# Designing a minibinder for a putative HNHc nuclease

The target is a putative HNHc nuclease from Jeotgalibaca porci, possibly a single domain of it.

Target sequence: MKAKLIQISGNKFTFEFDEDVFIQNLERDTNGYINASIVFDDKRYITAEQRKHVFALCGDYANFIGYLQRDIVEYYLYKFAEHEGFNYMPSLAAEQMSRVTATELIDFIITDMIQNEIPFSKDIWYLTQENSKFLYLLTMKRQCWLCGKFGSDIAHAEAVGSGRDRRKIDHTQHHFMCLCREHHNLQHTMGIDSFCQQHIVKPIKLSQDDLKTLGVM

Starting binder: MDYKNMTNDEIFDEVMKMSLKELKDMYEWAEEEEEELEKSKGKNAKRDLFSLNFLLFALRLFIRIKSQ

In silico complex, binder last:
Amino acid sequence: MKAKLIQISGNKFTFEFDEDVFIQNLERDTNGYINASIVFDDKRYITAEQRKHVFALCGDYANFIGYLQRDIVEYYLYKFAEHEGFNYMPSLAAEQMSRVTATELIDFIITDMIQNEIPFSKDIWYLTQENSKFLYLLTMKRQCWLCGKFGSDIAHAEAVGSGRDRRKIDHTQHHFMCLCREHHNLQHTMGIDSFCQQHIVKPIKLSQDDLKTLGVM
Amino acid sequence: MDYKNMTNDEIFDEVMKMSLKELKDMYEWAEEEEEELEKSKGKNAKRDLFSLNFLLFALRLFIRIKSQ
Repeated sequence: MKAKLIQISGNKFTFEFDEDVFIQNLERDTNGYINASIVFDDKRYITAEQRKHVFALCGDYANFIGYLQRDIVEYYLYKFAEHEGFNYMPSLAAEQMSRVTATELIDFIITDMIQNEIPFSKDIWYLTQENSKFLYLLTMKRQCWLCGKFGSDIAHAEAVGSGRDRRKIDHTQHHFMCLCREHHNLQHTMGIDSFCQQHIVKPIKLSQDDLKTLGVM
Repeated sequence: MDYKNMTNDEIFDEVMKMSLKELKDMYEWAEEEEEELEKSKGKNAKRDLFSLNFLLFALRLFIRIKSQ
């Protein structure tokens, strides 16, 4: 269904639909709410930086298995199309892919490379380090954000008390990093603010389910 | 190959196992299959053509690799 955003007041967004909507035909949840997903039409296209990132990731994959970069790019376009339910291979050409689709493609490639344990070169690791999906996936695999070492610690960014105070903390409100023993010791020695500034990292929040999986809660 | 009922991963894994002779034989068959499918007006023709195009991609890739 198509609509126009006509008013914003805080977190309340008012949409006017182009056609009549018959709400009697819509499913309600157990609280009586009609739930919807809203996608804004983004007429922006894939950027040069996003295209470069796709080729860089595929280049690392290709080098690891001994294939050509262009073949891995085509492989991932097919794999992504199947995952999204497209019946066509998407194009990375200018004005052929939306900004949002390019973001989803990059996240898809990163996810697949991590799941298949494809190594990221230092340059591509650095290029990808700003991607929150990458950092989250490294954390869930207990890989160090700086060097990729497995078996890394889940480090709190905020100070955490001991005993009773630790048990009463809502860890979902805290920020975390995943650091090997060496980098975790370095962070402890430097202090969190200096460490994050020097290494240009930003700690992330984790859900309750993620924290339970990691054994933090 | 039953590409119509296979995922891209399954197709890729099967093609990777093939010898160069098997790859070339399947590639010839797949090109003929593509011509026939492009004429098709069937309900799933577009989806089947997408899977066949992936098969053709995989065959070209491994023919190139195993010819070197």

All structures and binding changes here are computed predictions, not laboratory observations.

## Trial 1

Q: With the starting binder as the template, the best design so far, what follows from replacing R to Y at position 47 and R to V at position 64?

A: Predicted binding is far weaker, and the variant cannot be placed reliably on the target. Both positions lie in the binder's third helix. R47 only grazes target N87, whereas R64 touches target L68 and forms a salt bridge with D71, despite the like charge of nearby R70. Valine cannot supply that bridge, a plausible cause.

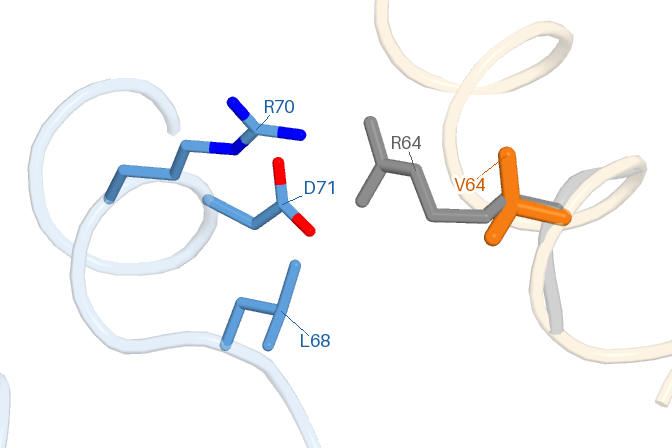
R to V at position 64, overlaid on the template's pose near target L68, R70 and D71, with the old side chain gray, the new orange and target residues blue. Here and below, any dashes link polar atoms that lie close in one sampled model; some don't hold up in repeat predictions, and the text doesn't count them.

## Trial 2

Q: What about F to Y at position 57 with R to E at position 64?

A: Predicted affinity falls sharply, leaving no dependable pose. F57, in the third helix, rests against target D71, E74, Y75 and Y78. Tyrosine's hydroxyl may fit poorly there, while glutamate at 64 would put a negative charge beside target D71.

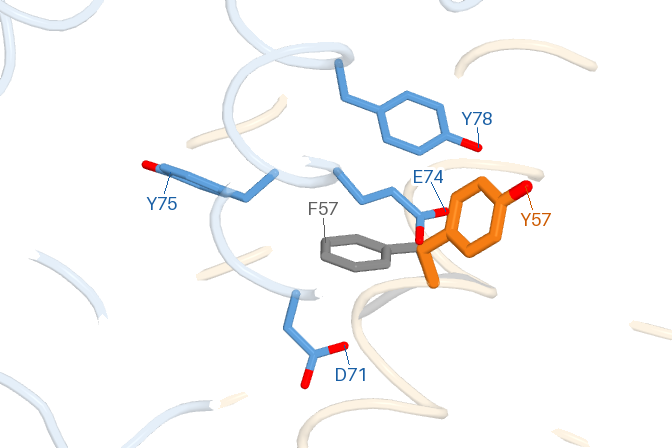
F to Y at position 57, overlaid on the template's pose near target D71, E74, Y75 and Y78.

## Trial 3

Q: How does the binder fare with N to H at position 8 and F to Q at position 54?

A: Predicted affinity decreases greatly, and the binding mode is uncertain. N8, in the first helix, hydrogen bonds to the backbone of target Y78 and contacts E82. F54, in the third, leans on Y78. Histidine may suit its spot poorly, or polar glutamine may be an inadequate substitute for the ring.

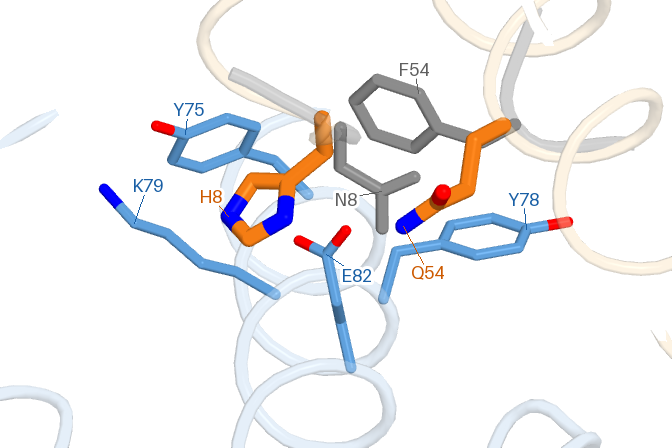
N to H at position 8 and F to Q at position 54, overlaid on the template's pose near target Y75, Y78, K79 and E82.

## Trial 4

Q: What comes of F to D at position 54 and F to V at position 57?

A: Predicted binding is much weaker, with no trustworthy placement. Both phenylalanines meet target Y78. Exchanging them for a small acid and a short branched side chain probably strips away much of its nonpolar cover.

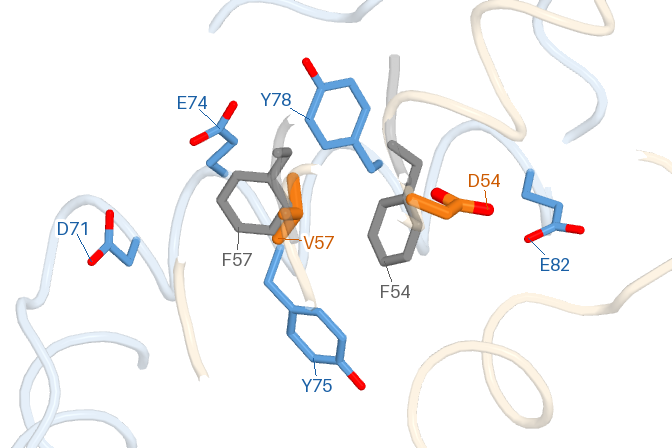
F to D at position 54 and F to V at position 57, with target D71, E74, Y75, Y78 and E82.

## Trial 5

Q: What happens with F to Y at position 12 and I to L at position 65?

A: Predicted affinity falls steeply, and no reliable complex emerges. F12, in the first helix, contacts target Y75, and I65, late in the third, contacts target Y67. These contacts do not explain why such conservative replacements cost so much.

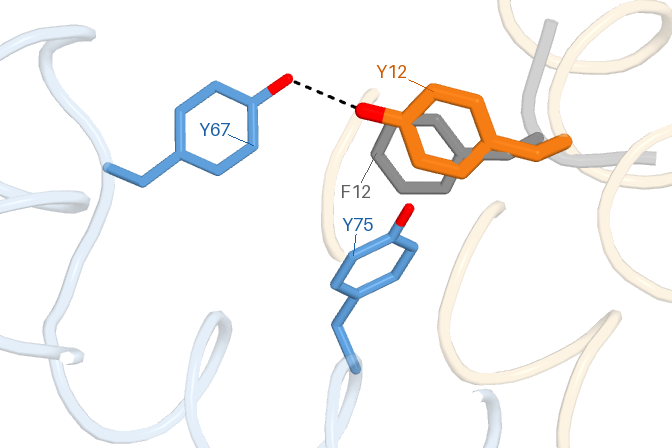
F to Y at position 12, with target Y67 and Y75.

## Trial 6

Q: What is the effect of N to Q at position 8 and E to A at position 35?

A: Predicted affinity rises, and this variant becomes the template. Q8 keeps asparagine's hydrogen bonds, adds one to the backbone of target K79 and lies against Y78, perhaps through its longer reach. Position 35, in the second helix, makes no lasting target contact with either residue, though alanine may stabilize the helix. Elsewhere, binder R47 meets target N87, F50 reaches M89, and N53 gains a backbone hydrogen bond to Y78. Neither replacement can be credited alone.

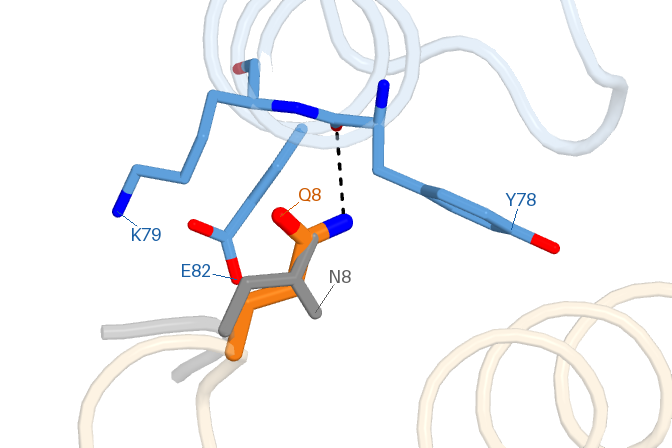
N to Q at position 8, with target Y78, K79 and E82.

## Trial 7

Q: How do F to M at position 54 and I to R at position 65 compare?

A: Predicted binding is far weaker, and the pose is unresolved. Methionine is nonpolar but lacks the flat face that F54 offers target Y78. Arginine brings a charge where I65 touches target Y67. Either could be responsible.

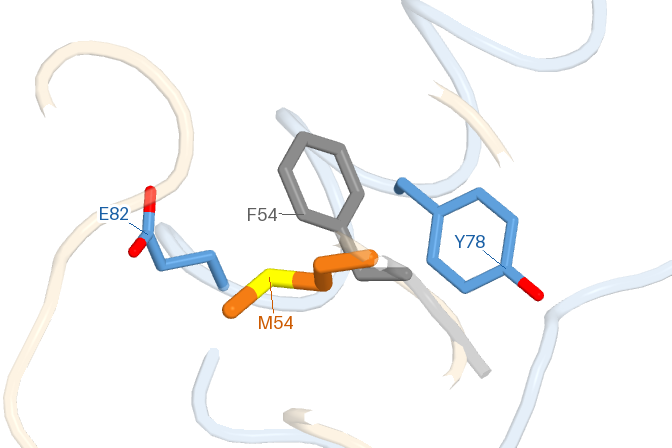
F to M at position 54, with target Y78 and E82.

## Trial 8

Q: What about D to E at position 9 with F to Y at position 57?

A: Predicted affinity decreases sharply, without a credible pose. D9, in the first helix, forms a salt bridge with target K79, and glutamate keeps the charge but lengthens the side chain. F57 contacts target E74, Y75 and Y78 in this template. Tyrosine here also featured in trial 2, which casts suspicion on its hydroxyl.

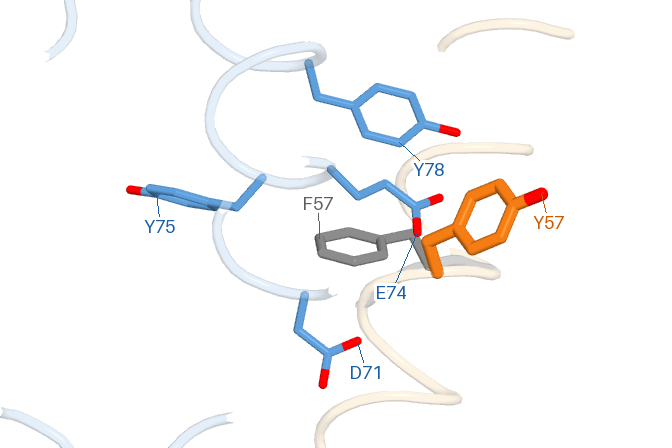
F to Y at position 57, overlaid on the template's pose near target D71, E74, Y75 and Y78.

## Trial 9

Q: What follows from F to V at position 54 and F to K at position 57?

A: Predicted binding weakens greatly, and the binder has no settled placement. Lysine could in principle pair with target E74, but any such attraction seems insufficient when both rings beside target Y78 are gone.

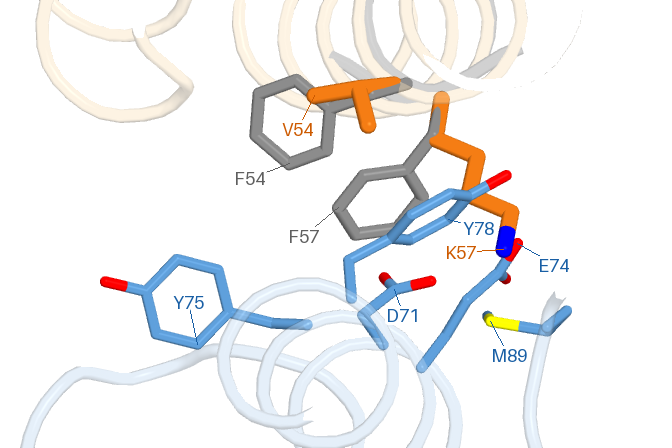
F to V at position 54 and F to K at position 57, overlaid on the template's pose near target D71, E74, Y75, Y78 and M89.

## Trial 10

Q: What do F to K at position 62 and R to H at position 64 do?

A: Predicted affinity falls a long way, and the complex is uncertain. F62, in the third helix, only brushes target Y67, though it may also support the binder's fold. Histidine, shorter than arginine and mostly neutral, is unlikely to preserve the salt bridge to target D71.

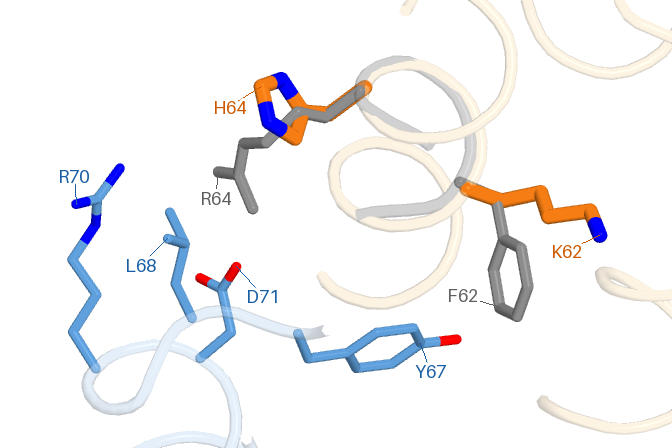
F to K at position 62 and R to H at position 64, with target Y67, L68, R70 and D71.

## Trial 11

Q: What results from N to L at position 53 and R to A at position 64?

A: Predicted binding is much weaker, with no dependable pose. N53, in the third helix, has a backbone hydrogen bond with target Y78, and leucine's effect on it is unclear. Alanine at 64 can neither pair with target D71 nor readily reach L68, the more evident loss.

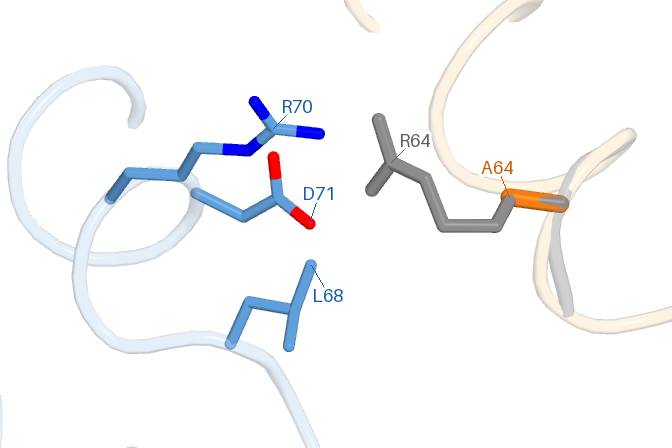
R to A at position 64, overlaid on the template's pose near target L68, R70 and D71.

## Trial 12

Q: What if the replacements are F to R at position 57 and R to F at position 64?

A: Predicted affinity decreases steeply, and placement is unreliable. The swap preserves composition but puts a charge by target Y75 and Y78 and an uncharged ring by D71. Each site probably loses the chemistry that suits it.

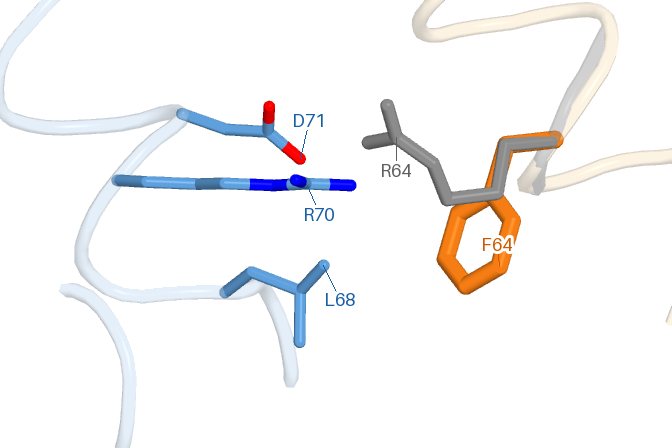
R to F at position 64, overlaid on the template's pose near target L68, R70 and D71.

## Trial 13

Q: How does D to N at position 9 fare with F to V at position 50?

A: Predicted binding is far weaker, and no convincing pose appears. Asparagine lacks the charge that pairs D9 with target K79. F50, in the third helix, spans target Y78, A81 and loop residues N87, Y88 and M89, a patch that valine is probably too small to cover.

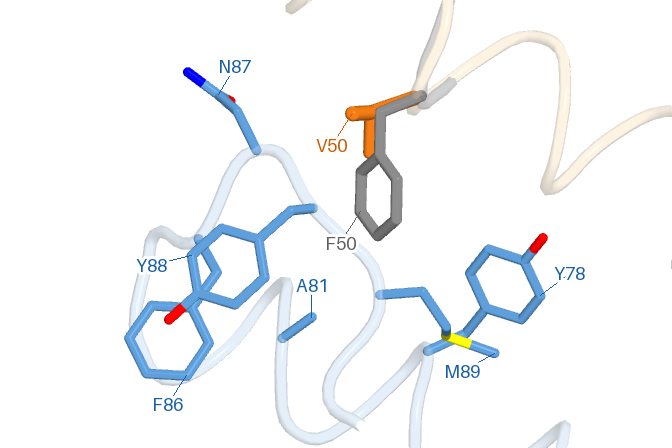
F to V at position 50, overlaid on the template's pose near target Y78, A81, F86, N87, Y88 and M89.

## Trial 14

Q: What happens with Q to V at position 8 and N to R at position 53?

A: Predicted affinity increases, making this the new template. V8 gives up glutamine's hydrogen bonds to the backbone of target Y78 and K79, but nestles against K79 and E82 and keeps its own backbone bond to E82. R53 only skims Y78, losing the backbone bond there.

Elsewhere, binder D9 gains a hydrogen bond to target Y75, F54 reaches Y75, and F50 gains E82 while losing M89. Binder R47 slips from N87. Better overall seating may outweigh the lost bonds, but the two replacements' contributions cannot be separated.

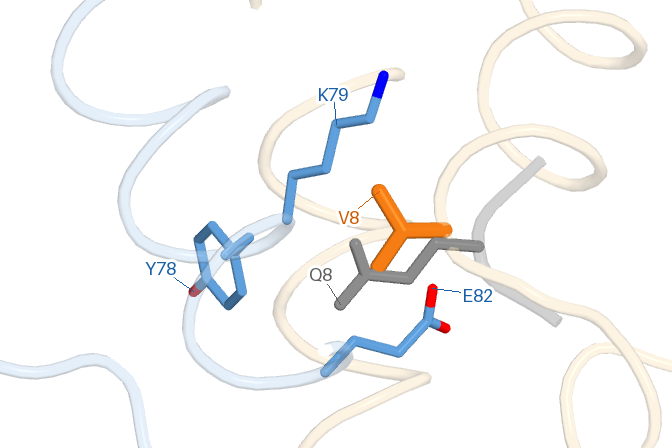
Q to V at position 8, with target Y78, K79 and E82.

## Trial 15

Q: What comes of K to V at position 46 and L to V at position 61?

A: Predicted affinity is essentially unchanged, so the template stays. In the third helix, V46 still touches target N87 and V61 still touches D71, suggesting that neither contact needs a longer side chain. Binder R64 regains target L68, while I65 loses Y67.

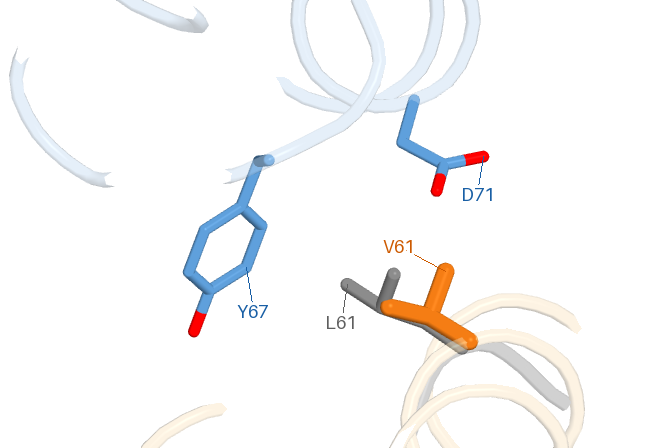
L to V at position 61, with target Y67 and D71.

## Trial 16

Q: What about R to K at position 47 with F to V at position 57?

A: Predicted binding is weaker. K47 loses arginine's faint touch on target N87. V57 retains target E74 and Y78 but no longer reaches D71 or Y75, probably the greater cost. New contacts from binder D9, L61 and R64 to target K79, Y67 and L68, respectively, apparently do not compensate.

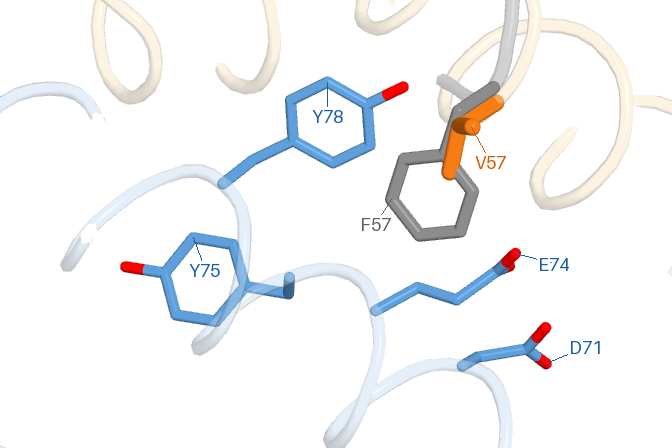
F to V at position 57, with target D71, E74, Y75 and Y78.

## Trial 17

Q: What follows from F to Y at position 12 and R to M at position 53?

A: Predicted affinity falls sharply. Y12 still lies against target Y75, and M53, like arginine, hardly meets Y78. Binder D9 loses its hydrogen bond to Y75, which does not fully explain so large a drop. Tyrosine at 12 is shared with trial 5, so its hydroxyl may disturb this region.

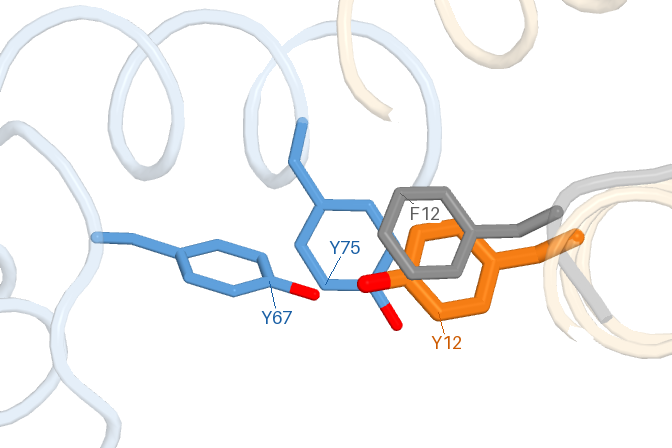
F to Y at position 12, with target Y67 and Y75.

## Trial 18

Q: What do F to V at position 50 and F to K at position 57 do?

A: Predicted binding is much weaker, and the pose cannot be trusted. F50 covers target Y78, A81, E82, N87 and Y88, while F57 covers D71, E74, Y75 and Y78. Removing both rings likely undermines the center of the interface.

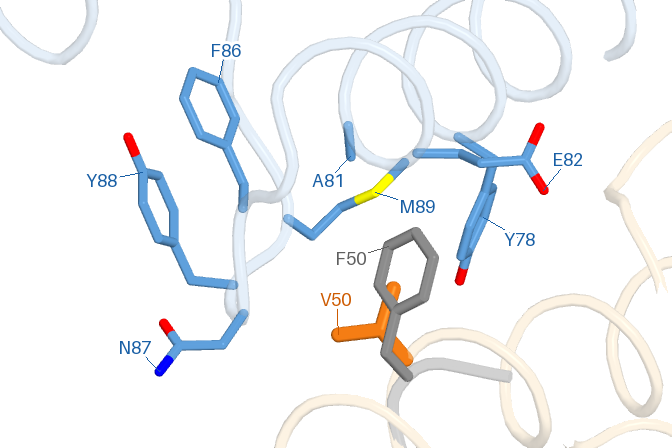
F to V at position 50, with target Y78, A81, E82, F86, N87, Y88 and M89.

## The final design

The best design comes from trial 14 and carries N to V at position 8, E to A at position 35 and N to R at position 53. Its predicted binding is far stronger than the starting binder's, and its interface is modelled with confidence.

Final binder: MDYKNMTVDEIFDEVMKMSLKELKDMYEWAEEEEAELEKSKGKNAKRDLFSLRFLLFALRLFIRIKSQ

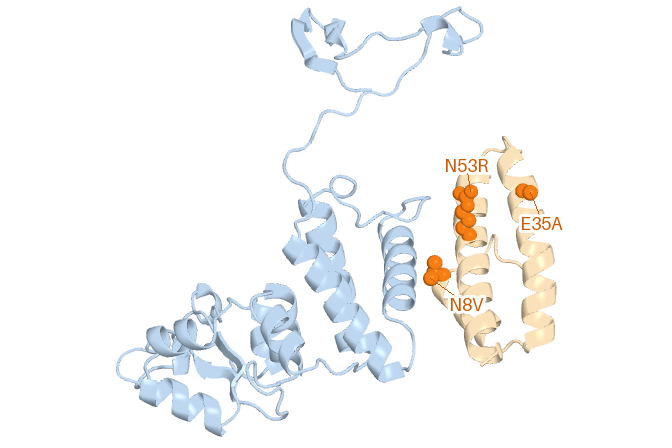
The final complex, with the target pale blue, the binder pale orange and side chains that differ from the start as orange spheres.

## What this target wants

The predictions favor phenylalanine at binder positions 12, 50, 54 and 57, covering the target helix around Y75 and Y78 and the loop at N87 and Y88. They also favor flanking salt bridges, from binder D9 to target K79 and from R64 to D71. Binder F62 and I65 provide nonpolar contact with target Y67.

There is more freedom at the edges. Valine at 8, against target K79 and E82, is favored together with arginine at 53 and with alanine at 35 already in place. Positions 46 and 61 tolerate valine.

Because replacements came in pairs, individual effects remain inferences. Still, the predictions argue against shrinking or charging the central rings, adding a hydroxyl at 12 or 57, altering D9, or giving up the arginine at 64.